# Mutating an antibody Fv against a KTSC domain-containing protein

The target was a KTSC domain-containing protein from Acetobacter orientalis.

Target sequence: MLFNTIVTRPLMISGSSVISSAEYDASILELTITFRRGQTYTYSGVSLKVAEGLEMATSPGAYYDARIRGHYTRS

Starting Fv, numbered sequentially along each chain: VH: QVQLVETGGGLVQPGGSLRLSCEASEITSQKSTDTWVRQAPGKGLEWVSLIRGNILLGLSDSLKGRFTVSRDNSKNTMNLEMNSLRAGDTAVYYCARYWLIDDEYMNVWGQGTTVTVSS VL: AIQLTQSPSSLSASVGDRVTITCQATHDIEDSLNWYQQKPGKAPKLLIYDASKLYTGVPSRFSGSGFGTTFTFTISSLQPEDIATYFCHQDFNMNGIFGPGTKVEIK

Predicted starting complex, target first:
């Protein structure tokens, strides 16, 4: 039996005043964001396209507010 | 403008090995995504691999164990190592790049290199 | 795993006709659906990304729509240079598969 390897990787977030770090697991579509205020949240059902959008965005904080915040189940 | 050129295609016997290279005209950004895609004669497009910066994000399940991907940033190349080649690996192999400039989506493809696996 | 189908597999139309191609996904992929044009002997070219956004430099006769599992690609007025095979492609996950393609010919 072959299992998909869980691949959690850090996203390369540049100089955000809001987001300290983020990790993405493409095998289960989970995005984990640690904010500079110290809170960490995990978002479920986040596509690779959206996670890459956060990584590629000119402003990761603005991208988060527009595309991620309030759009996914958070824990 | 970024241009991609694939090299290394040719005729190879079954069971053989071949190394393809995708050379970019500009420096690879850590925020760009590169892919290998192949197309067998008269067939559709088949995804092979996905690389972001220096991280392999995915390799087609049917090709794992025979194909590996690497990158040489000093030469702006992405390489596809193909081993245990079969007739079914005969295809044109393309590399492609996706990135953003000022939040505008950018996409380029190479012209392809042909691999022929002949018994 | 996500699978894509396209309909029709081929079509023949006259210059000036409206052409419509449908792509179906087995899973909800939101708007993570792109459309490529490929002419014989050439690499694919991106026409539409994120289901409905026109890629830079692409003529406005090309358009896309859809969300979730059903997507439509339209050429509003077919031109001779539009003879090609058209592929849908999903980038929702790391297994970025393509649809089987639709061959478009001129009568």
């Amino acid at each position: 039996m072959l299992f998909n390897t869980i691949v959690t990787r850090p996203l390369m977030i540049s100089g955000s005043s809001v987001i300290s770090s983020a990790e993405y697991d493409a095998s289960i579509l989970e995005l984990t964001i640690t904010f500079r205020r110290g809170q960490t949240y995990t978002y479920s059902g986040v596509s690779l396209k959206v996670a890459e959008g956060l990584e590629m965005a000119t402003s990761p904080g603005a991208y988060y507010d527009a595309r991620i915040r309030g759009h996914y189940t958070r824990s | 403008q970024v241009q991609l050129v694939e090299t290394g295609g040719g005729l190879v016997q079954p069971g053989g090995s071949l190394r393809l290279s995708c050379e970019a005209s500009e420096i690879t950004s850590q925020k760009s995504t590169d892919t290998w895609v192949r197309q067998a004669p008269g067939k559709g497009l088949e995804w092979v691999s996905l690389i972001r910066g220096n991280i392999l994000l995915g390799l087609s399940d049917s090709l794992k164990g025979r194909f590996t991907v690497s990158r040489d940033n000093s030469k702006n190349t992405m390489n596809l190592e193909m081993n245990s080649l079969r007739a079914g690996d005969t295809a044109v192999y393309y590399c492609a790049r996706y990135w953003l400039i000022d939040d505008e989506y950018m996409n380029v493809w190479g012209q392809g290199t042909t691999v022929t696996v002949s018994s | 795993a996500i699978q894509l189908t396209q309909s029709p597999s081929s079509l023949s139309a006259s210059v000036g006709d409206r052409v419509t191609i449908t792509c179906q996904a087995t899973h909800d992929i939101e708007d993570s659906l792109n459309w490529y044009q490929q002419k014989p002997g050439k690499a694919p070219k991106l026409l539409i990304y994120d289901a409905s956004k026109l890629y830079t430099g692409v003529p406005s006769r090309f358009s896309g729509s859809g969300f979730g599992t059903t997507f439509t690609f339209t050429i509003s007025s077919l031109q001779p240079e539009d003879i090609a095979t058209y592929f849908c492609h999903q980038d929702f996950n790391m297994n970025g598969i393509f649809g089987p393609g639709t061959k478009v010919e001129i009568k």

All structures and changes in binding were predicted computationally, and none was confirmed by measurement.

## 1. Heavy R52H/D103Y, light N93D

With heavy R52H/D103Y and light N93D, binding was predicted to be poorer than at the start. Heavy Arg52 had formed a salt bridge with target Glu55, heavy Asp103 had hydrogen-bonded to target Thr58, and light Asn93 had grazed target Leu48. The mutant could not be placed reliably, so lost polar bonds were only a plausible cause. The starting design remained the incumbent.

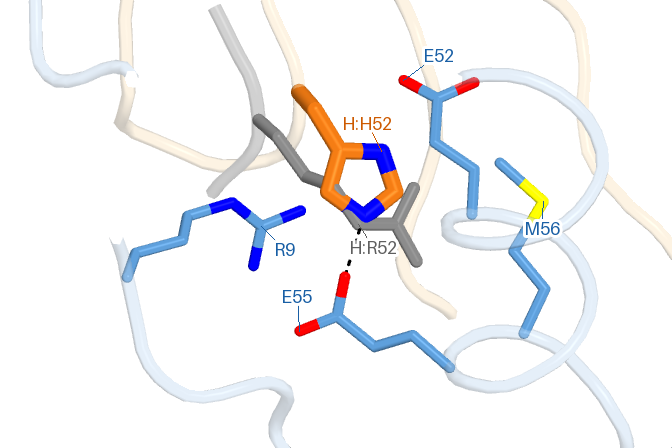
Heavy R52H, with the old side chain gray, the new one orange, and target Arg9, Glu52, Glu55 and Met56 blue. Each close-up shows one of several predicted models, with close polar atoms joined by dashes; the discussion ignores those that don't recur across predictions.

## 2. Heavy D103T, light F92L

Where heavy D103T and light F92L were made, predicted affinity fell sharply. Light Phe92 had rested against target Leu29 and Ser47, its backbone bonded to that of target Leu48. No dependable structure emerged, but leucine may have covered this patch less well, and threonine may have lost heavy Asp103's bonds to target Thr58.

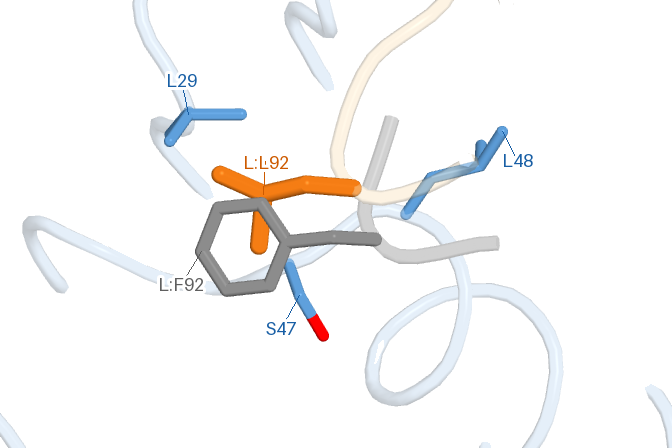
Light F92L beside target Leu29, Ser47 and Leu48.

## 3. Heavy K31Y

Heavy K31Y was expected to weaken binding greatly. The lysine had hydrogen-bonded to target Ser14. The tyrosine's contacts were uncertain, but this single mutation suggested that a rigid ring was a poor substitute for a flexible, charged chain.

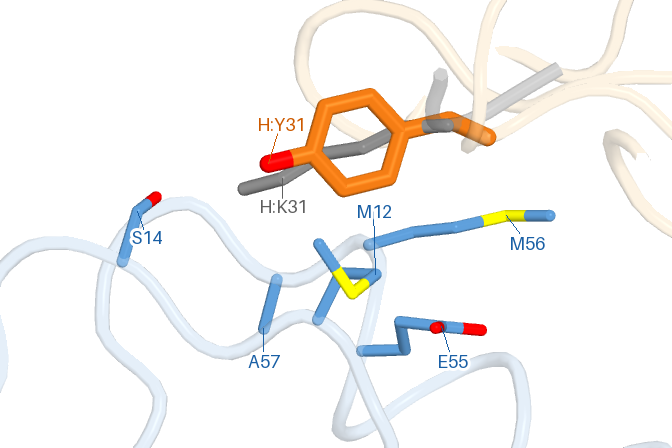
Heavy K31Y near target Met12, Ser14 and Glu55.

## 4. Light D91T/N93D

With light D91T/N93D, binding was predicted to be better, and this mutant became the incumbent. Light position 91 exchanged a salt bridge to target Lys49 for a backbone-to-backbone hydrogen bond. That lysine also gained a salt bridge from light Asp31 and packing from light Ser32. Light position 93 still only grazed target Leu48, so the rearrangement around the lysine seemed the likelier cause, though neither mutation was tested alone.

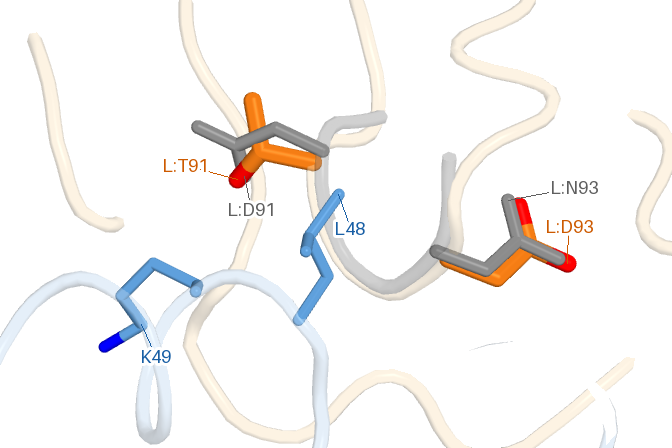
Light D91T/N93D with target Leu48 and Lys49.

## 5. Heavy L50Q/D102E, light S32R

Where heavy L50Q/D102E and light S32R were made, computed affinity dropped far below the incumbent's. Heavy Leu50 and Asp102 had merely brushed the target, whereas light Ser32 had lain against target Lys49. An arginine there might have crowded and repelled the lysine, but there was no trustworthy pose to check.

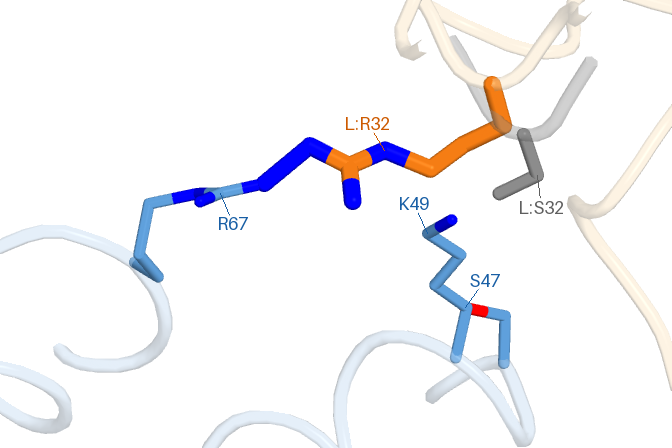
Light S32R near target Ser47, Lys49 and Arg67.

## 6. Heavy R52L

Heavy R52L was expected to weaken binding severely. The arginine had sat near the like charge of target Arg9, but had also paired with target Glu55 and leaned on Met56. The mutant's placement was unresolved; in this background, leucine apparently could not make up for those contacts.

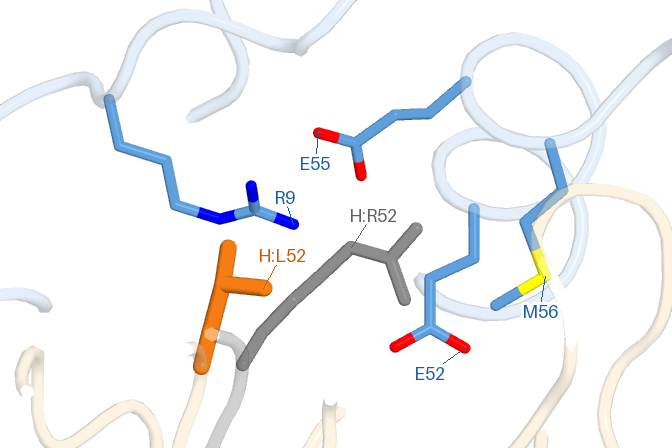
Heavy R52L laid onto the incumbent's pose, with target Arg9, Glu55 and Met56.

## 7. Heavy R52P/L56K/D103Q

With heavy R52P/L56K/D103Q, binding was predicted to be far poorer. The mutations replaced the partners of target Glu55 and Thr58, along with a leucine that had skimmed target Asn4. Proline might also have distorted the CDR-H2 loop, although the model was too uncertain to say.

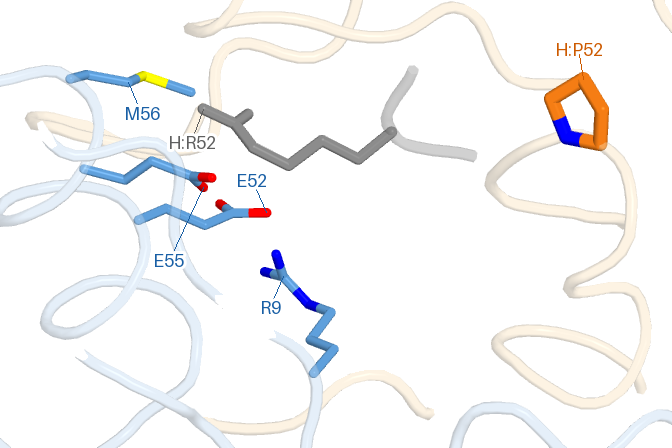
Heavy R52P overlaid on the incumbent's pose, with target Arg9, Glu55 and Met56.

## 8. Heavy L56N, light D50Y

Where heavy L56N and light D50Y were made, modelled affinity fell steeply. Heavy Leu56 had made little contact, while light Asp50 had formed a salt bridge with target Lys49. Losing that charge pair was the simpler explanation, but no reliable structure supported it.

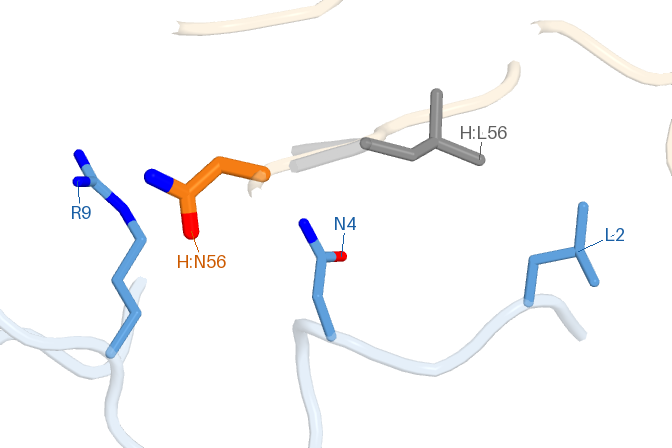
Heavy L56N laid onto the incumbent's pose, near target Leu2, Asn4 and Arg9.

## 9. Heavy L56R, light F92H

Heavy L56R with light F92H was expected to weaken binding greatly. The new contacts could not be assigned. Histidine, smaller and more polar than phenylalanine, perhaps suited target Leu29 poorly, though the charge added at the lightly engaged heavy position 56 could also have mattered.

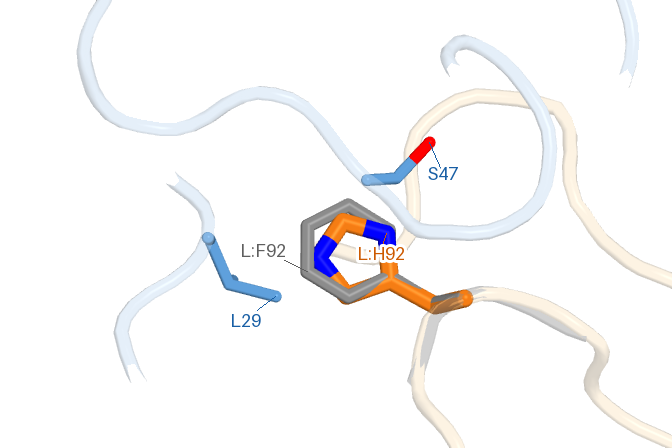
Light F92H beside target Leu29 and Ser47.

## 10. Light S32Q/D50T

With light S32Q/D50T, binding was predicted to be much poorer. Both original residues had pressed against target Lys49. No convincing pose was found, but glutamine needed more room than serine, and neutral threonine could not keep the aspartate's salt bridge.

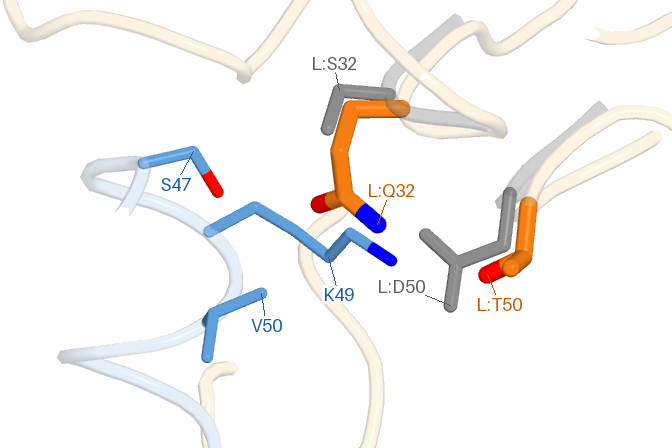
Light S32Q/D50T overlaid on the incumbent's pose, with target Ser47, Lys49 and Val50.

## 11. Heavy L57V, light D31L

Where heavy L57V and light D31L were made, predicted affinity dropped heavily. Heavy Leu57 had lain against target Arg9, and light Asp31 had paired with target Lys49. Either the shorter side chain or the missing charge might have been responsible, and the uncertain model could not separate them.

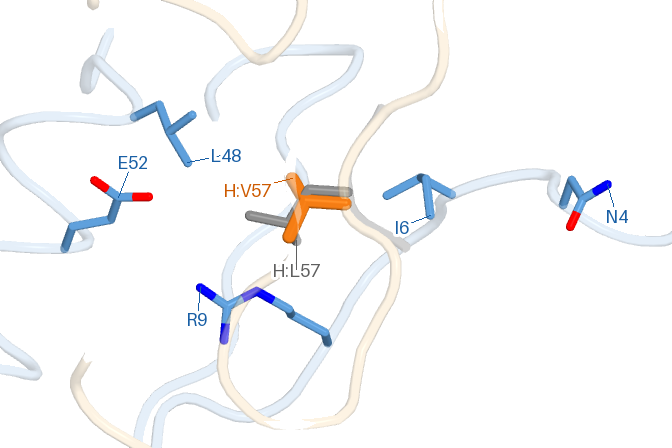
Heavy L57V near target Ile6, Arg9 and Leu48.

## 12. Light T91E/F92Q

Light T91E/F92Q was expected to weaken binding severely. The original residues had bonded to the backbone of target Lys49 and Leu48, respectively. Side chains help position a backbone, so adding a charge and removing a ring may have unseated this stretch, whose new placement was unclear.

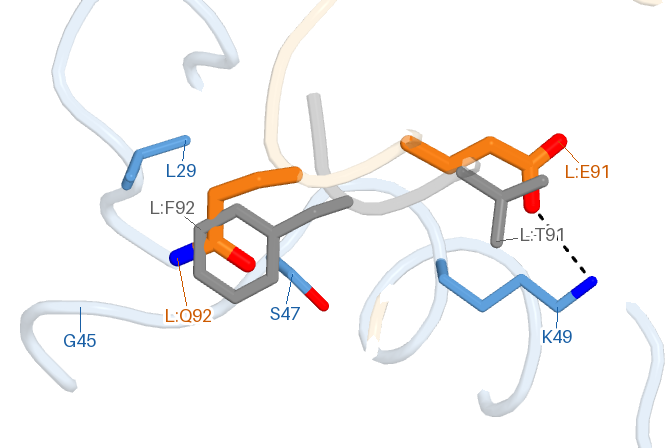
Light T91E/F92Q with target Leu29, Gly45, Ser47 and Lys49.

## 13. Heavy I55S/Y98R

With heavy I55S/Y98R, binding was predicted to be better, and both mutations were carried forward. Heavy Tyr98 had hydrogen-bonded to target Glu52 and touched Met56; arginine instead formed a salt bridge with that glutamate. Heavy Ser55 scarcely reached target Arg9, where isoleucine had packed, and heavy Arg52 lost contact with target Met56. The new charge pair plausibly outweighed these losses, though its effect was not isolated.

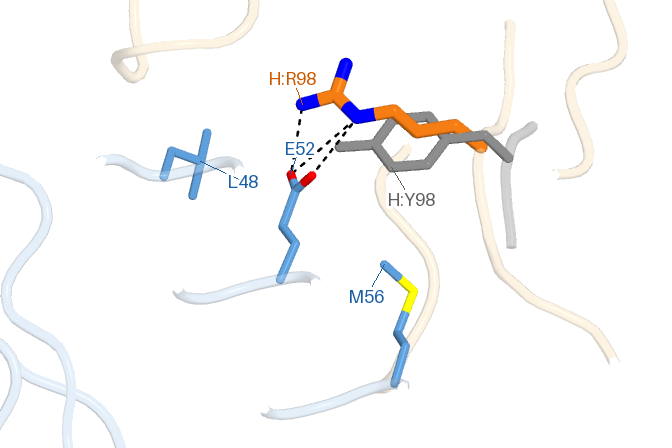
Heavy Y98R with target Leu48, Glu52 and Met56.

## 14. Heavy L50M, light D93S

Where heavy L50M and light D93S were made, computed affinity declined. Heavy Leu50 by now sat against target Leu48, which methionine only brushed. Light position 93 stayed marginal, and heavy Arg52 regained target Met56. Looser hydrophobic packing at heavy position 50 was therefore a reasonable suspect.

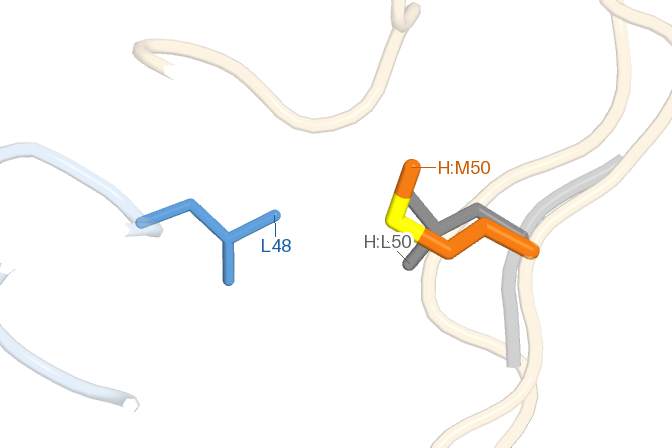
Heavy L50M beside target Leu48.

## 15. Heavy R52L/L57I/L100I

Heavy R52L/L57I/L100I was expected to improve binding, and it became the incumbent. Heavy Leu52 kept the arginine's packing against target Glu52, shedding both the salt bridge to target Glu55 and the like charge near Arg9. Heavy Leu56 now settled against target Arg9, heavy Ile57 made only glancing contacts, and heavy Ile100 retained target Met56.

Heavy R52L alone had fared badly in mutant 6. Perhaps heavy Arg98 had since made a second positive charge dispensable, or the accompanying isoleucines helped. The mutation's value evidently depended on its background.

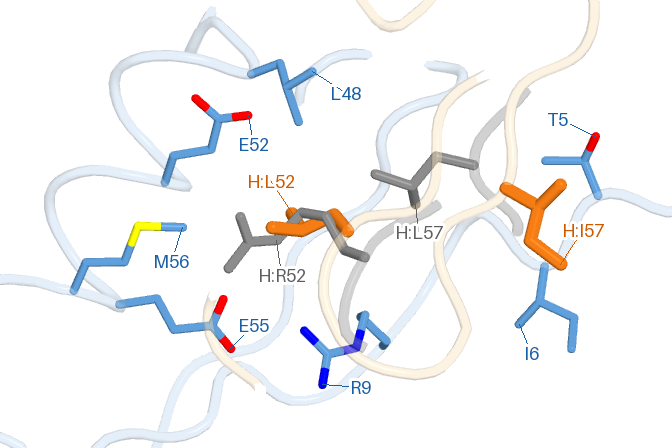
Heavy R52L/L57I with target Thr5, Ile6, Arg9, Glu52 and Glu55.

## 16. Heavy L50T/R98Y

With heavy L50T/R98Y, binding was predicted to be far poorer. Heavy Thr50 lost hold of target Leu48, while the restored tyrosine gave up the salt bridge to target Glu52 and only grazed Met56. Heavy Leu56 also left target Arg9 and Ala26. New contacts from heavy Lys31 to target Met56 and light Met94 to target Ser27 apparently could not compensate.

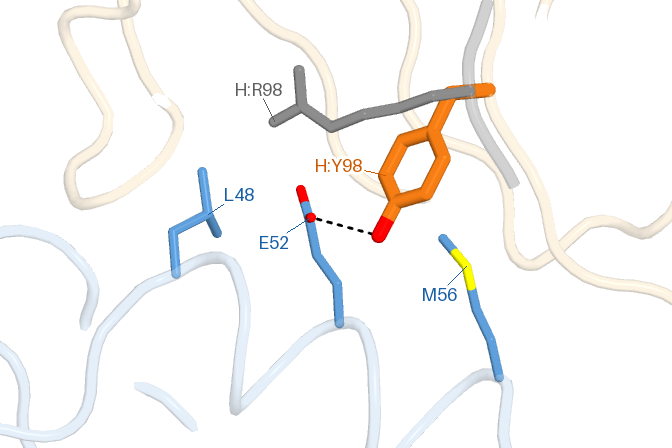
Heavy R98Y with target Leu48, Glu52 and Met56.

## 17. Heavy L52F

Where heavy L52F was made, predicted affinity climbed, giving a new incumbent. Leucine had packed only against target Glu52. Phenylalanine also reached target Arg9, Leu11, Tyr24, Leu48 and Ala51, and its backbone hydrogen-bonded to that arginine. The larger ring seemed to fill a mostly hydrophobic pocket. Elsewhere, light Glu30 gained a hydrogen bond to target Tyr72 and light Met94 met target Leu48, while heavy Leu56 lost target Ala26.

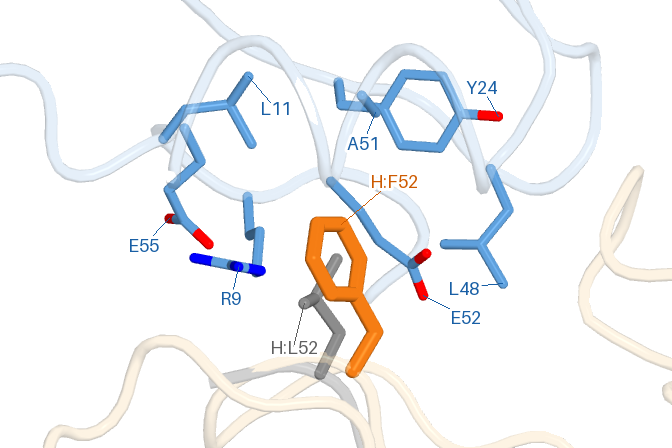
Heavy L52F among target Arg9, Leu11, Tyr24, Leu48, Ala51 and Glu52.

## 18. Heavy K31Y/R98W/D103Y

Heavy K31Y/R98W/D103Y was expected to weaken binding greatly. The three charged residues had bonded to the target's Met12 backbone, Glu52 and Thr58, respectively. Bulky aromatics probably could not reproduce those polar interactions, although the mutant yielded no dependable complex.

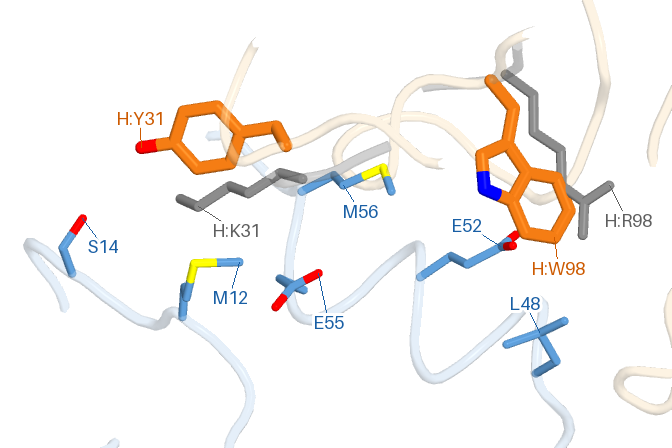
Heavy K31Y/R98W laid onto the incumbent's pose, with target Met12, Ser14, Glu52 and Glu55.

## The final design and the target's preferences

Mutant 17 was the best overall, predicted to bind far better than the start and with a confidently modelled interface. It carried heavy R52F/I55S/L57I/Y98R/L100I and light D91T/N93D.

Final sequence: VH: QVQLVETGGGLVQPGGSLRLSCEASEITSQKSTDTWVRQAPGKGLEWVSLIFGNSLIGLSDSLKGRFTVSRDNSKNTMNLEMNSLRAGDTAVYYCARRWIIDDEYMNVWGQGTTVTVSS VL: AIQLTQSPSSLSASVGDRVTITCQATHDIEDSLNWYQQKPGKAPKLLIYDASKLYTGVPSRFSGSGFGTTFTFTISSLQPEDIATYFCHQTFDMNGIFGPGTKVEIK

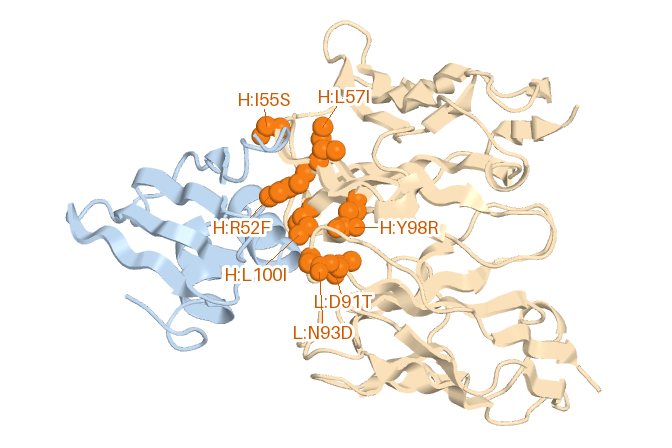
The final complex, with the target pale blue, the binder pale orange and the side chains changed from the start as orange spheres.

On the heavy chain, the predictions favored a large nonpolar ring, Phe52, in the pocket by target Leu11 and Tyr24. They also favored aliphatic side chains nearby: heavy Leu50 against target Leu48, heavy Leu56 along target Ile6 to Arg9, and heavy Ile100 against target Met56. The polar anchors were heavy Arg98 for target Glu52, heavy Lys31 for the target Met12 backbone, and heavy Asp103 for target Thr58.

On the light chain, they favored acidic Asp31 and Asp50 and small Ser32 and Thr91, all surrounding target Lys49. Light Glu30 and Asp31 paired with target Arg67, and light Phe92 covered target Leu29 and Ser47.

The predictions disfavored putting aromatics at the polar anchors, removing acids or adding bulk around target Lys49, and replacing heavy Leu50 or light Phe92. Most of those warnings came from combined mutations, so they applied less firmly to any single position.